A phenylalanine lies on a strand of the bacterial DUF4258 domain-containing protein, flanked by an arginine and a glycine. It is the landmark of the site that we approach here with a nanobody.

The target sequence is: MLDVVFIWNEEPGGNVEHIADNNLYPEDIECAYETALRFGISRSSGRQIFYGQAGDDSEILVVYEELDATTWYVVTAYRVGEEG

The starting nanobody is: QVQLVESGGGLVQAGGSLRLSCAASGRTSNINAMGWFRQAPGKEREIVGAIARVRGPTYYADSVRGRVTISRDYAQNTVYLQMNSLKPEDTAVYYCAAGNYVEFTPSGLRVEYDYWGQGTQVTVSS

The two are predicted to dock like this:
């Protein structure tokens, strides 16, 4: 079993700030990964995606890039069906 | 934009063993699961088993459970099917397949298979 480490950039313009615009935080992404059952490819960007549950049990979609097999960078994330 | 090439097929006596290989090339970052299928003459293609890229269970069909093992080599983008205790009814063309979408279920893996190899013949003589 391979553990995955998420890379978080907390500087302005980084991915922490970006997902915060959707009211999501690193702990939501890591929680969602622990329960993720569906993996696929985004139709719009061709990037890897997974679905999981955030801390409030809402389903989220996470778009990520693999820097290597166990080191992932979150590009964006948002709640499925609730984005306005 | 993914190519799959099977190898390792051939003629083997009943009770013997055979290892099939499936090498993937192209946009392999799009592959989230790979599976092995087989089709005997006059029969429908059936799943043998499947393995996901990231964590999750390996799936095996009941007809082969206990006699086959799927493994992978991350460095070579290669998946293997080790078959033991082969029977004449295992005679078939074996296909490798790969998909972008995978869902883990209590019964195994649900995969949408987008890419298929051309197949390799396995013949088990009695």
């Amino acid at each position: 079993m391979l553990d995955v480490v998420f890379i978080w950039n907390e500087e302005p313009g980084g991915n922490v700030e970006h997902i915060a615009d959707n009211n999501l935080y690193p702990e939501d992404i890591e929680c969602a990964y622990e329960t993720a059952l569906r993996f696929g490819i985004s139709r719009s960007s061709g990037r890897q995606i997974f679905y999981g549950q955030a801390g409030d049990d809402s389903e989220i979609l996470v778009v990520y890039e693999e820097l290597d097999a166990t080191t992932w960078y979150v590009v964006t994330a948002y709640r499925v069906g609730e984005e306005g | 934009q993914v190519q799959l090439v099977e190898s390792g097929g051939g003629l083997v006596q009943a009770g013997g063993s055979l290892r099939l290989s499936c090498a993937a090339s192209g946009r392999t970052s799009n592959i989230n699961a790979m599976g092995w299928f087989r089709q005997a003459p006059g029969k429908e293609r059936e799943i043998v088993g499947a393995i996901a890229r990231v964590r999750g269970p390996t799936y095996y069909a009941d007809s082969v459970r206990g006699r086959v093992t799927i493994s992978r080599d991350y460095a070579q983008n290669t998946v293997y099917l080790q078959m033991n205790s082969l029977k004449p009814e295992d005679t078939a063309v074996y296909y490798c397949a790969a998909g972008n979408y995978v869902e883990f279920t209590p019964s195994g893996l649900r995969v949408e298979y987008d890419y298929w190899g051309q197949g390799t013949q396995v013949t088990v003589s009695s």

All structures and binding outcomes here are computed, and none has been measured. Numbering runs sequentially along each chain, without an antibody scheme.

That phenylalanine is the target's F39. At the start, the nanobody's CDR3 lies along target residues L37 to I41, CDR1 meets the target's I41 and Q48, and CDR2 reaches its Y33, A36, F39, E66 and W72. Each design is made from, and compared with, the best one so far, which we call the parent sequence.

## Design 1: N100I/V102F

Under N100I/V102F, the predicted affinity moves sharply downward. In the parent's CDR3, N100 rests on the target's I41, while V102 touches the target's F39 and shares a backbone hydrogen bond with it. The variant cannot be placed reliably. The bulkier phenylalanine may disturb that backbone pairing, but either mutation could be responsible. We keep neither.

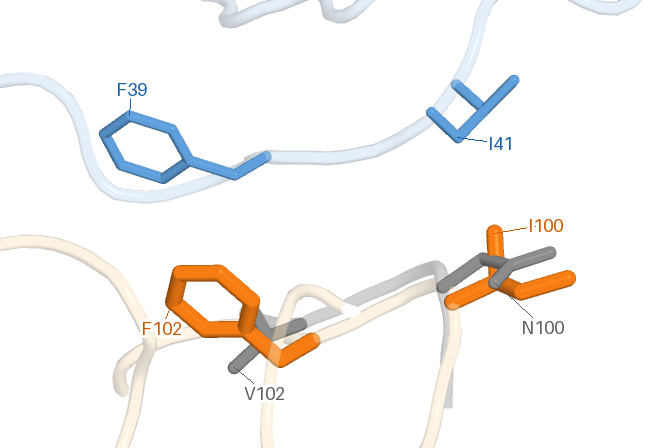
N100I/V102F beside target F39 and I41, with old side chains in gray, new ones in orange and target residues in blue. The close-ups each come from a single predicted structure, whose polar contacts are dashed; the text goes by what most predictions agree on, which may be fewer bonds.

## Design 2: E103V

The E103V mutation compromises predicted affinity for the target. In CDR3, E103 lies against the target's R38; with valine, the binder's position becomes uncertain. Although no salt bridge is modelled here, a long, acidic side chain plausibly suits arginine better than a short, branched one. E103 stays.

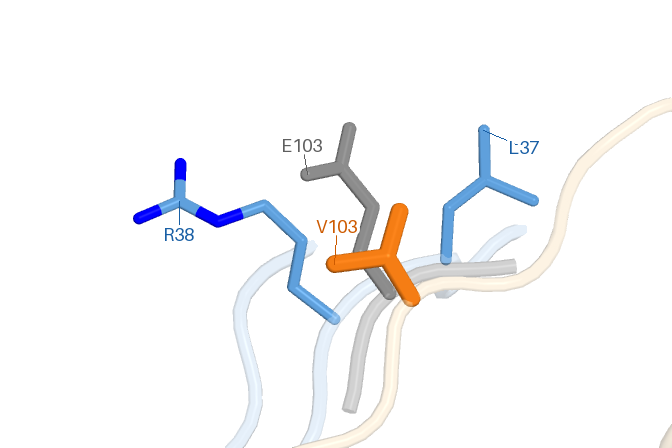
E103V near target L37 and R38.

## Design 3: S29K/N32F

S29K/N32F is expected to improve binding greatly. Both positions are in CDR1. K29 retains the serine's backbone hydrogen bond to target Q48 and adds a bond to the backbone of target E66. F32 trades the asparagine's hydrogen bond to Q48 for packing across target F39, G40, I41 and Q48. Glycine has no side chain, so it may leave room for a ring to lie flat.

In CDR3, N100 gains a backbone hydrogen bond with target I41, while V102 loses its packing on target F39. We cannot divide the credit from this design alone, and both mutations enter the parent sequence.

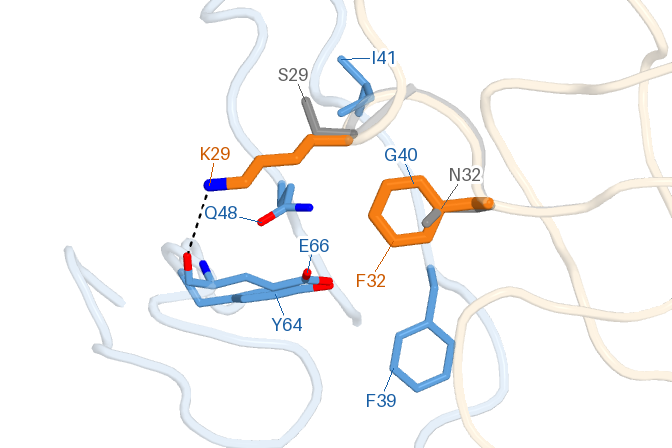
S29K/N32F with target F39, G40, I41, Q48, Y64 and E66.

## Design 4: S107D

If we introduce S107D, the prediction is steady binding. Neither serine nor aspartate makes lasting contact with the target from this part of CDR3, which probably explains why the added charge matters so little. The parent is unchanged.

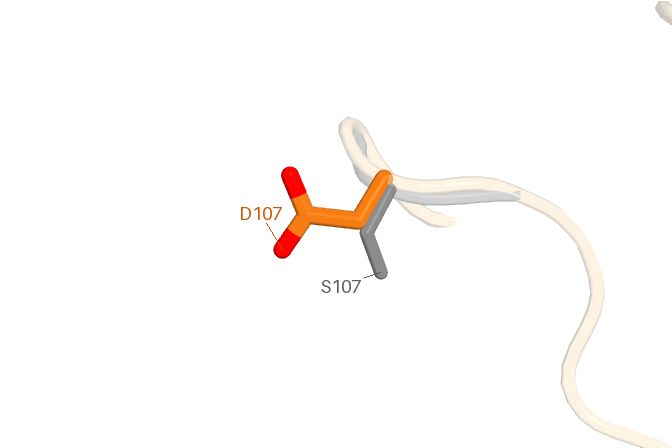
S107D, with no target residue close enough to draw.

## Design 5: V102W

Under V102W, the computed affinity falls steeply. The parent's V102 pairs its backbone with that of target F39, whereas the tryptophan variant has no dependable binding orientation. Backbone pairing requires close approach, which a large ring could obstruct. This reading also fits design 1, which put phenylalanine here. We retain valine.

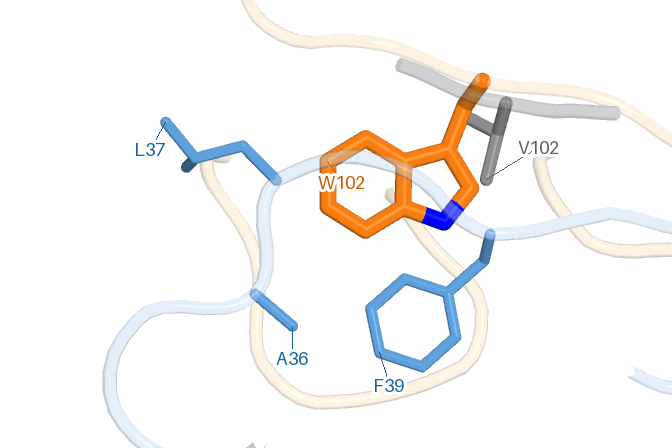
V102W near target A36, L37 and F39.

## Design 6: Y101F

The Y101F mutation boosts predicted affinity for the target. In the current parent, this CDR3 tyrosine covers target R38, F39 and G40. Phenylalanine keeps all three contacts and also reaches target Y51. Only a hydroxyl has been removed, so the ring probably settles more easily without a polar group to accommodate. Y101F is carried forward.

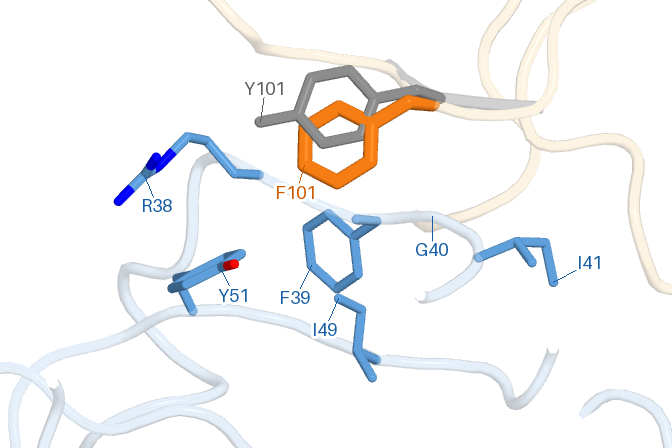
Y101F with target R38, F39, G40, I41, I49 and Y51.

## Design 7: F101Q/E103W

F101Q/E103W is expected to weaken binding considerably. Q101 hydrogen-bonds to target R38 and the backbone of target I41, but gives up the ring's packing over R38, F39, G40 and Y51. W103 leans on target R38, as glutamate did. New hydrogen bonds may be poor payment for lost nonpolar contact, though the tryptophan could share the blame. Both mutations are dropped.

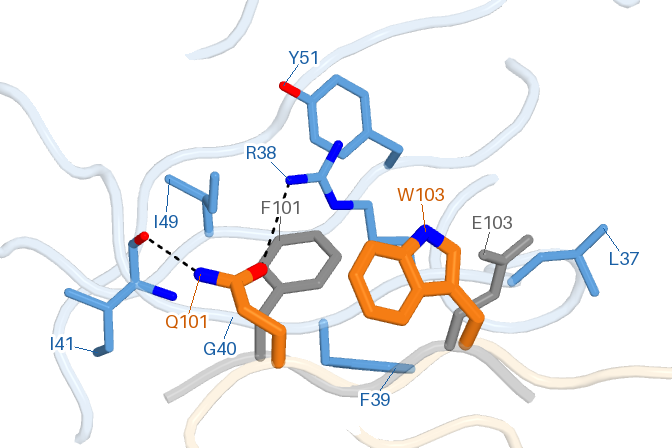
F101Q/E103W with target L37 through I41, I49 and Y51.

## Design 8: F104W

If we introduce F104W, we see much looser binding in the model. In CDR3, F104 touches target L37 and F39 and forms a backbone hydrogen bond with L37. Tryptophan preserves both interactions with L37 but loses F39. The larger ring apparently cannot fit against both side chains at once, so F104 remains.

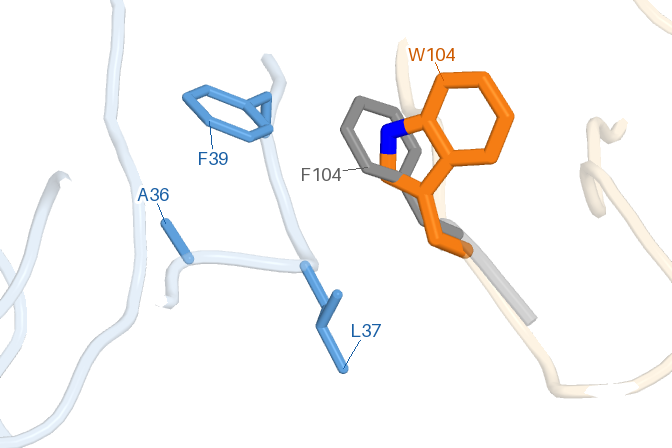
F104W beside target A36, L37 and F39.

## Design 9: F101K

Under F101K, the predicted affinity drops a long way. The parent's ring spans target R38, F39, G40 and Y51, but no trustworthy complex emerges with lysine. A flexible chain offers no flat face, and its positive charge may be unwelcome near the target's R38. We discard the mutation.

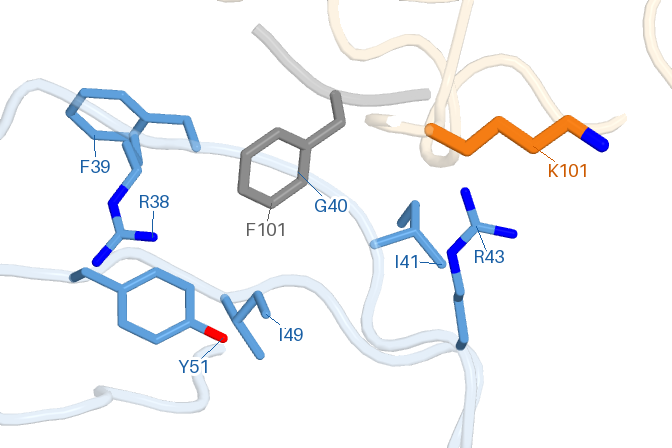
F101K laid onto the earlier design's pose, with target R38 through I41, R43, I49 and Y51.

## Design 10: F101W

The F101W mutation leaves predicted affinity essentially intact. Tryptophan keeps the phenylalanine's contacts with target R38, F39, G40 and Y51 and extends to target I49. There seems to be room for a larger ring, although the extra contact brings no clear benefit. The parent keeps F101.

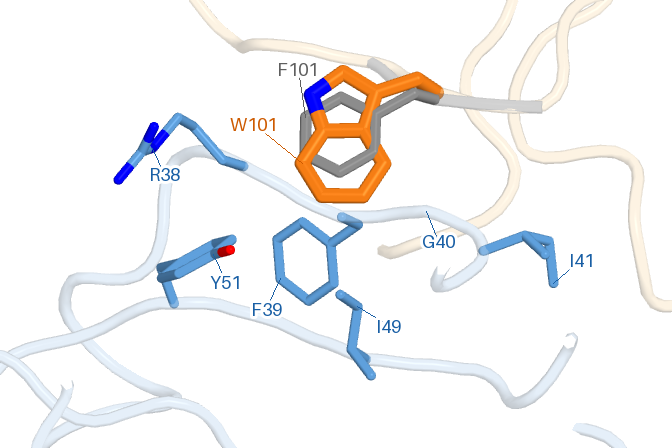
F101W with target R38 through I41, I49 and Y51.

## Design 11: N30L/F32Q

N30L/F32Q is expected to leave binding about as it is. In CDR1, L30 rests on target I41, as asparagine did. Q32 still covers target G40 and I41 but no longer F39 or Q48. The binder's K29 also loses its bond to target Q48, and its F101 loses target F39 and Y51.

The contacts do not explain why these losses cost so little. Leucine might compensate by suiting I41 better, or glutamine might be an adequate substitute. Neither mutation is adopted.

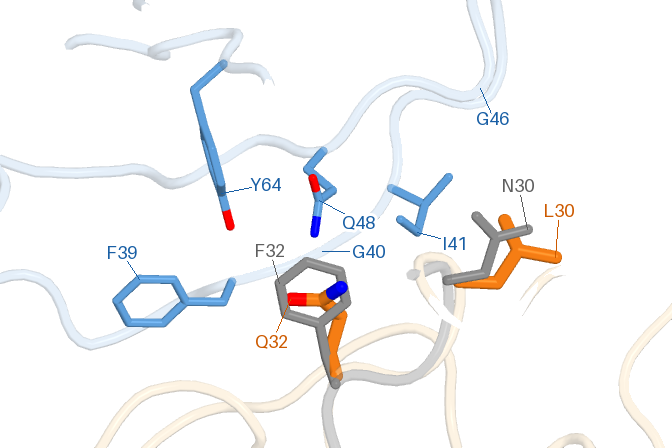
N30L/F32Q with target F39, G40, I41, G46, Q48 and Y64.

## Design 12: R55G

If we introduce R55G, the model gives tighter binding. This CDR2 arginine hydrogen-bonds to the backbone of target Y33, E34 and A36, whereas glycine only grazes target M1 and L2. Its neighbour on the binder, V54, now packs against M1 and forms a backbone hydrogen bond with L2. Glycine's small size and flexibility may let the loop settle against the target's N-terminus. R55G joins the parent sequence.

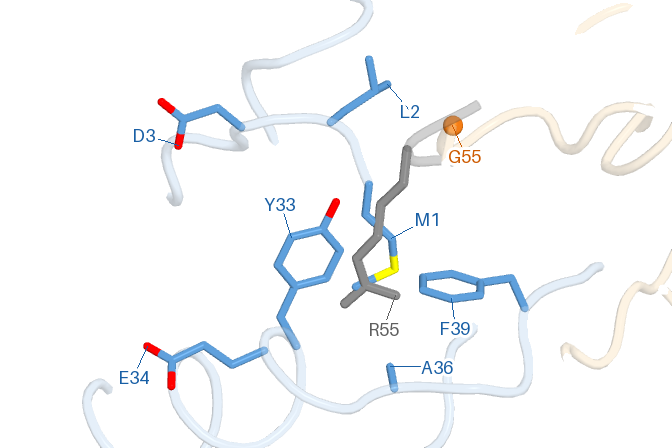
R55G with target M1, L2, D3, Y33, E34, A36 and F39.

## Design 13: F101W

Under F101W, now combined with G55, the computed affinity hardly moves. Tryptophan again adds target I49 to the contacts with R38, F39, G40 and Y51. The change in CDR2 does not appear to alter the tolerance for either ring, and we stay with phenylalanine.

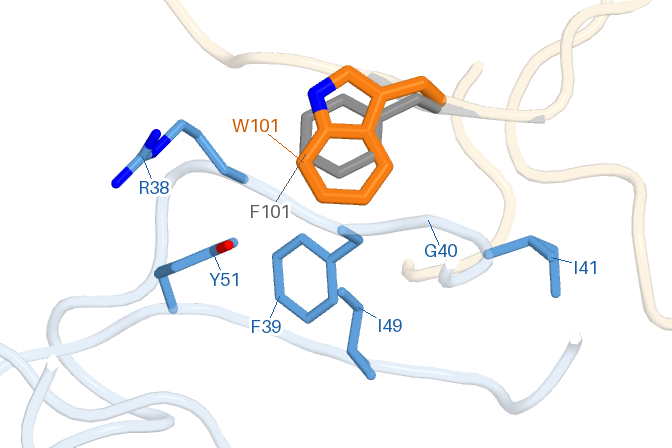
F101W with target R38, F39, G40, I41, I49 and Y51.

## Design 14: R53H

The R53H mutation severely compromises predicted affinity. In CDR2, R53 forms a salt bridge with target E66. Histidine, shorter and mostly uncharged at neutral pH, merely brushes target L2 and E66. The binder also loses the packing of N100 on target I41 and of F101 on target G40 and Y51, suggesting that the salt bridge helps seat the whole nanobody. R53 is retained.

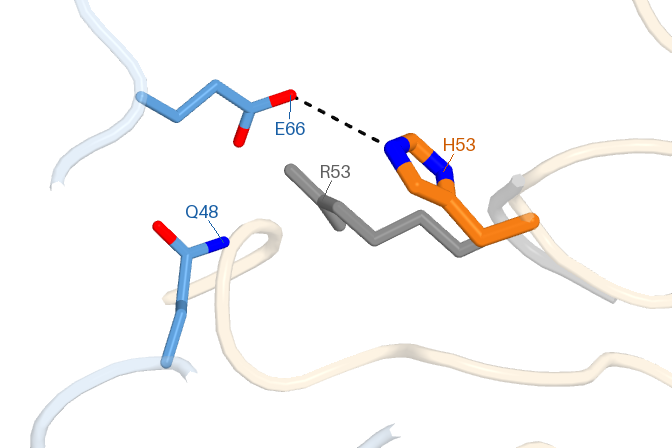
R53H near target Q48 and E66.

## Design 15: F101I

F101I is expected to weaken binding greatly. In place of the ring's broad packing, isoleucine makes only glancing contact with target F39, G40, I41 and I49, and the binder's N100 stops packing on I41. Hydrophobicity alone therefore seems insufficient: the residues that fare well at 101 all offer a flat aromatic face. We keep F101.

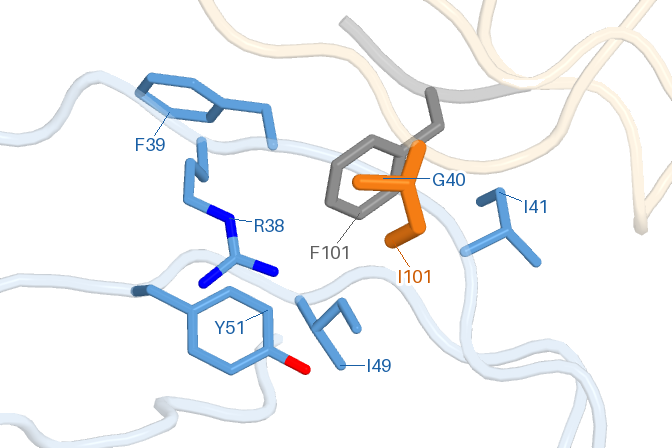
F101I with target R38 through I41, I49 and Y51.

## Design 16: N100R/F104P

If we introduce N100R/F104P, the prediction is far looser binding. The parent's N100 and F104 hold the two ends of the CDR3 contact, through backbone bonds and packing with target I41 and L37 respectively. The variant's placement is unresolved. Proline lacks both a backbone NH and an aromatic ring, making it a plausible culprit, but arginine may contribute too. Neither is kept.

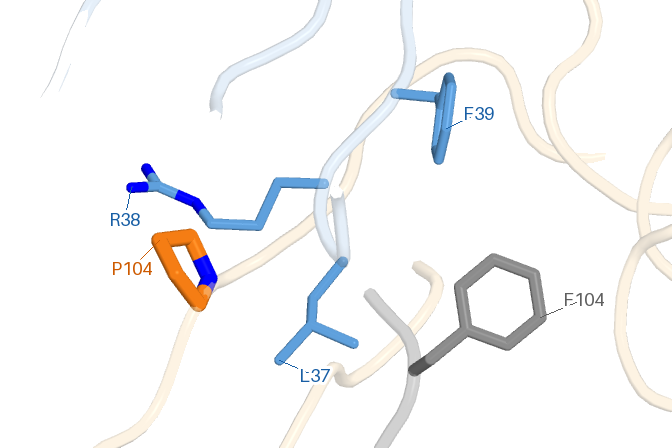
F104P laid onto the earlier design's pose, with target L37, R38 and F39.

## Design 17: F32N

Under F32N, the modelled affinity moves strongly downward. The restored asparagine touches target F39 and bonds to the backbone of G40, but lacks the ring's packing on G40, I41 and Q48. The binder also loses K29's bond to target Q48, N100's backbone bond with target I41 and F101's contact with target F39.

Because K29 is still present, this reversal suggests that F32 supplied much of the gain in design 3. Glutamine was tolerated alongside L30, so covering G40 and I41 may matter more than aromaticity itself. F32 stays.

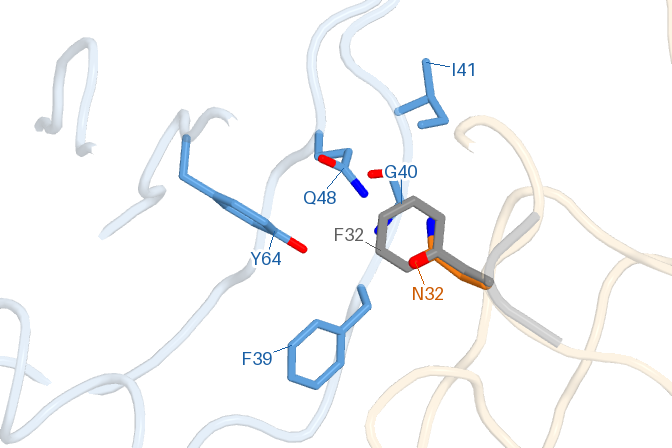
F32N with target F39, G40, I41, Q48 and Y64.

## Design 18: G55F

The G55F mutation greatly reduces predicted affinity for the target. Where glycine made little contact, phenylalanine presses on target M1 and F39, but the binder's V54 loses M1. Both arginine and phenylalanine fare worse than glycine, so a large side chain here probably interferes with the fit of V54. We keep G55.

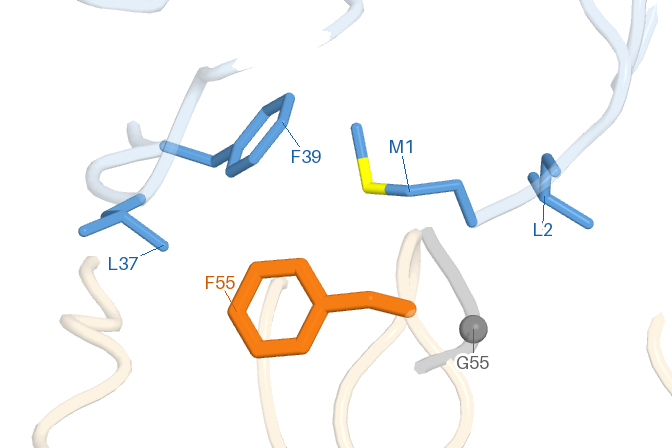
G55F with target M1, L2, L37 and F39.

## Design 19: N30D

N30D is expected to leave binding roughly unchanged. Aspartate has nearly the shape of asparagine and rests on target I41 in the same way. This CDR1 position seems indifferent to the added charge, and the parent keeps N30.

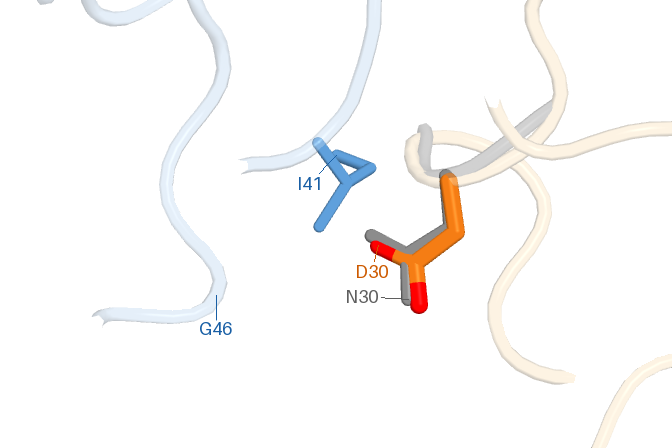
N30D near target I41 and G46.

## What the target wants

The best design overall is design 12, carrying S29K/N32F/R55G/Y101F. It has a confidently modelled interface and is predicted to bind far better than the starting nanobody.

Its sequence is: QVQLVESGGGLVQAGGSLRLSCAASGRTKNIFAMGWFRQAPGKEREIVGAIARVGGPTYYADSVRGRVTISRDYAQNTVYLQMNSLKPEDTAVYYCAAGNFVEFTPSGLRVEYDYWGQGTQVTVSS

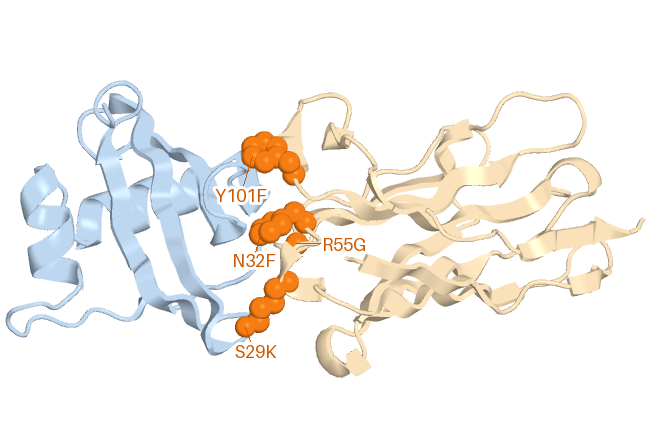
The final complex, with the target in pale blue, the binder in pale orange and side chains that differ from the start as orange spheres.

The predictions favor a CDR3 that lies close along the target, with the backbones of N100, V102 and F104 bonded to target I41, F39 and L37. They favor a flat ring at binder position 101, preferably phenylalanine or tryptophan, a compact valine at 102, glutamate at 103 beside target R38, and phenylalanine at 104 to touch both L37 and F39.

In CDR1, they favor covering target G40 and I41 from position 32, with phenylalanine the best-supported choice. K29 adds a hydrogen bond, though its own benefit is untested. In CDR2, they favor R53 for its salt bridge to target E66, and glycine at 55, which appears to let V54 reach the target's N-terminus. Binder positions 30 and 107 tolerate the changes tried.

The choices to avoid, by these predictions, are nonaromatic residues at 101, bulky rings at 102, valine at 103, tryptophan at 104, asparagine at 32, histidine at 53 and large side chains at 55. Above all, they favor side chains that fit around the target's F39 strand while preserving their neighbours' contacts.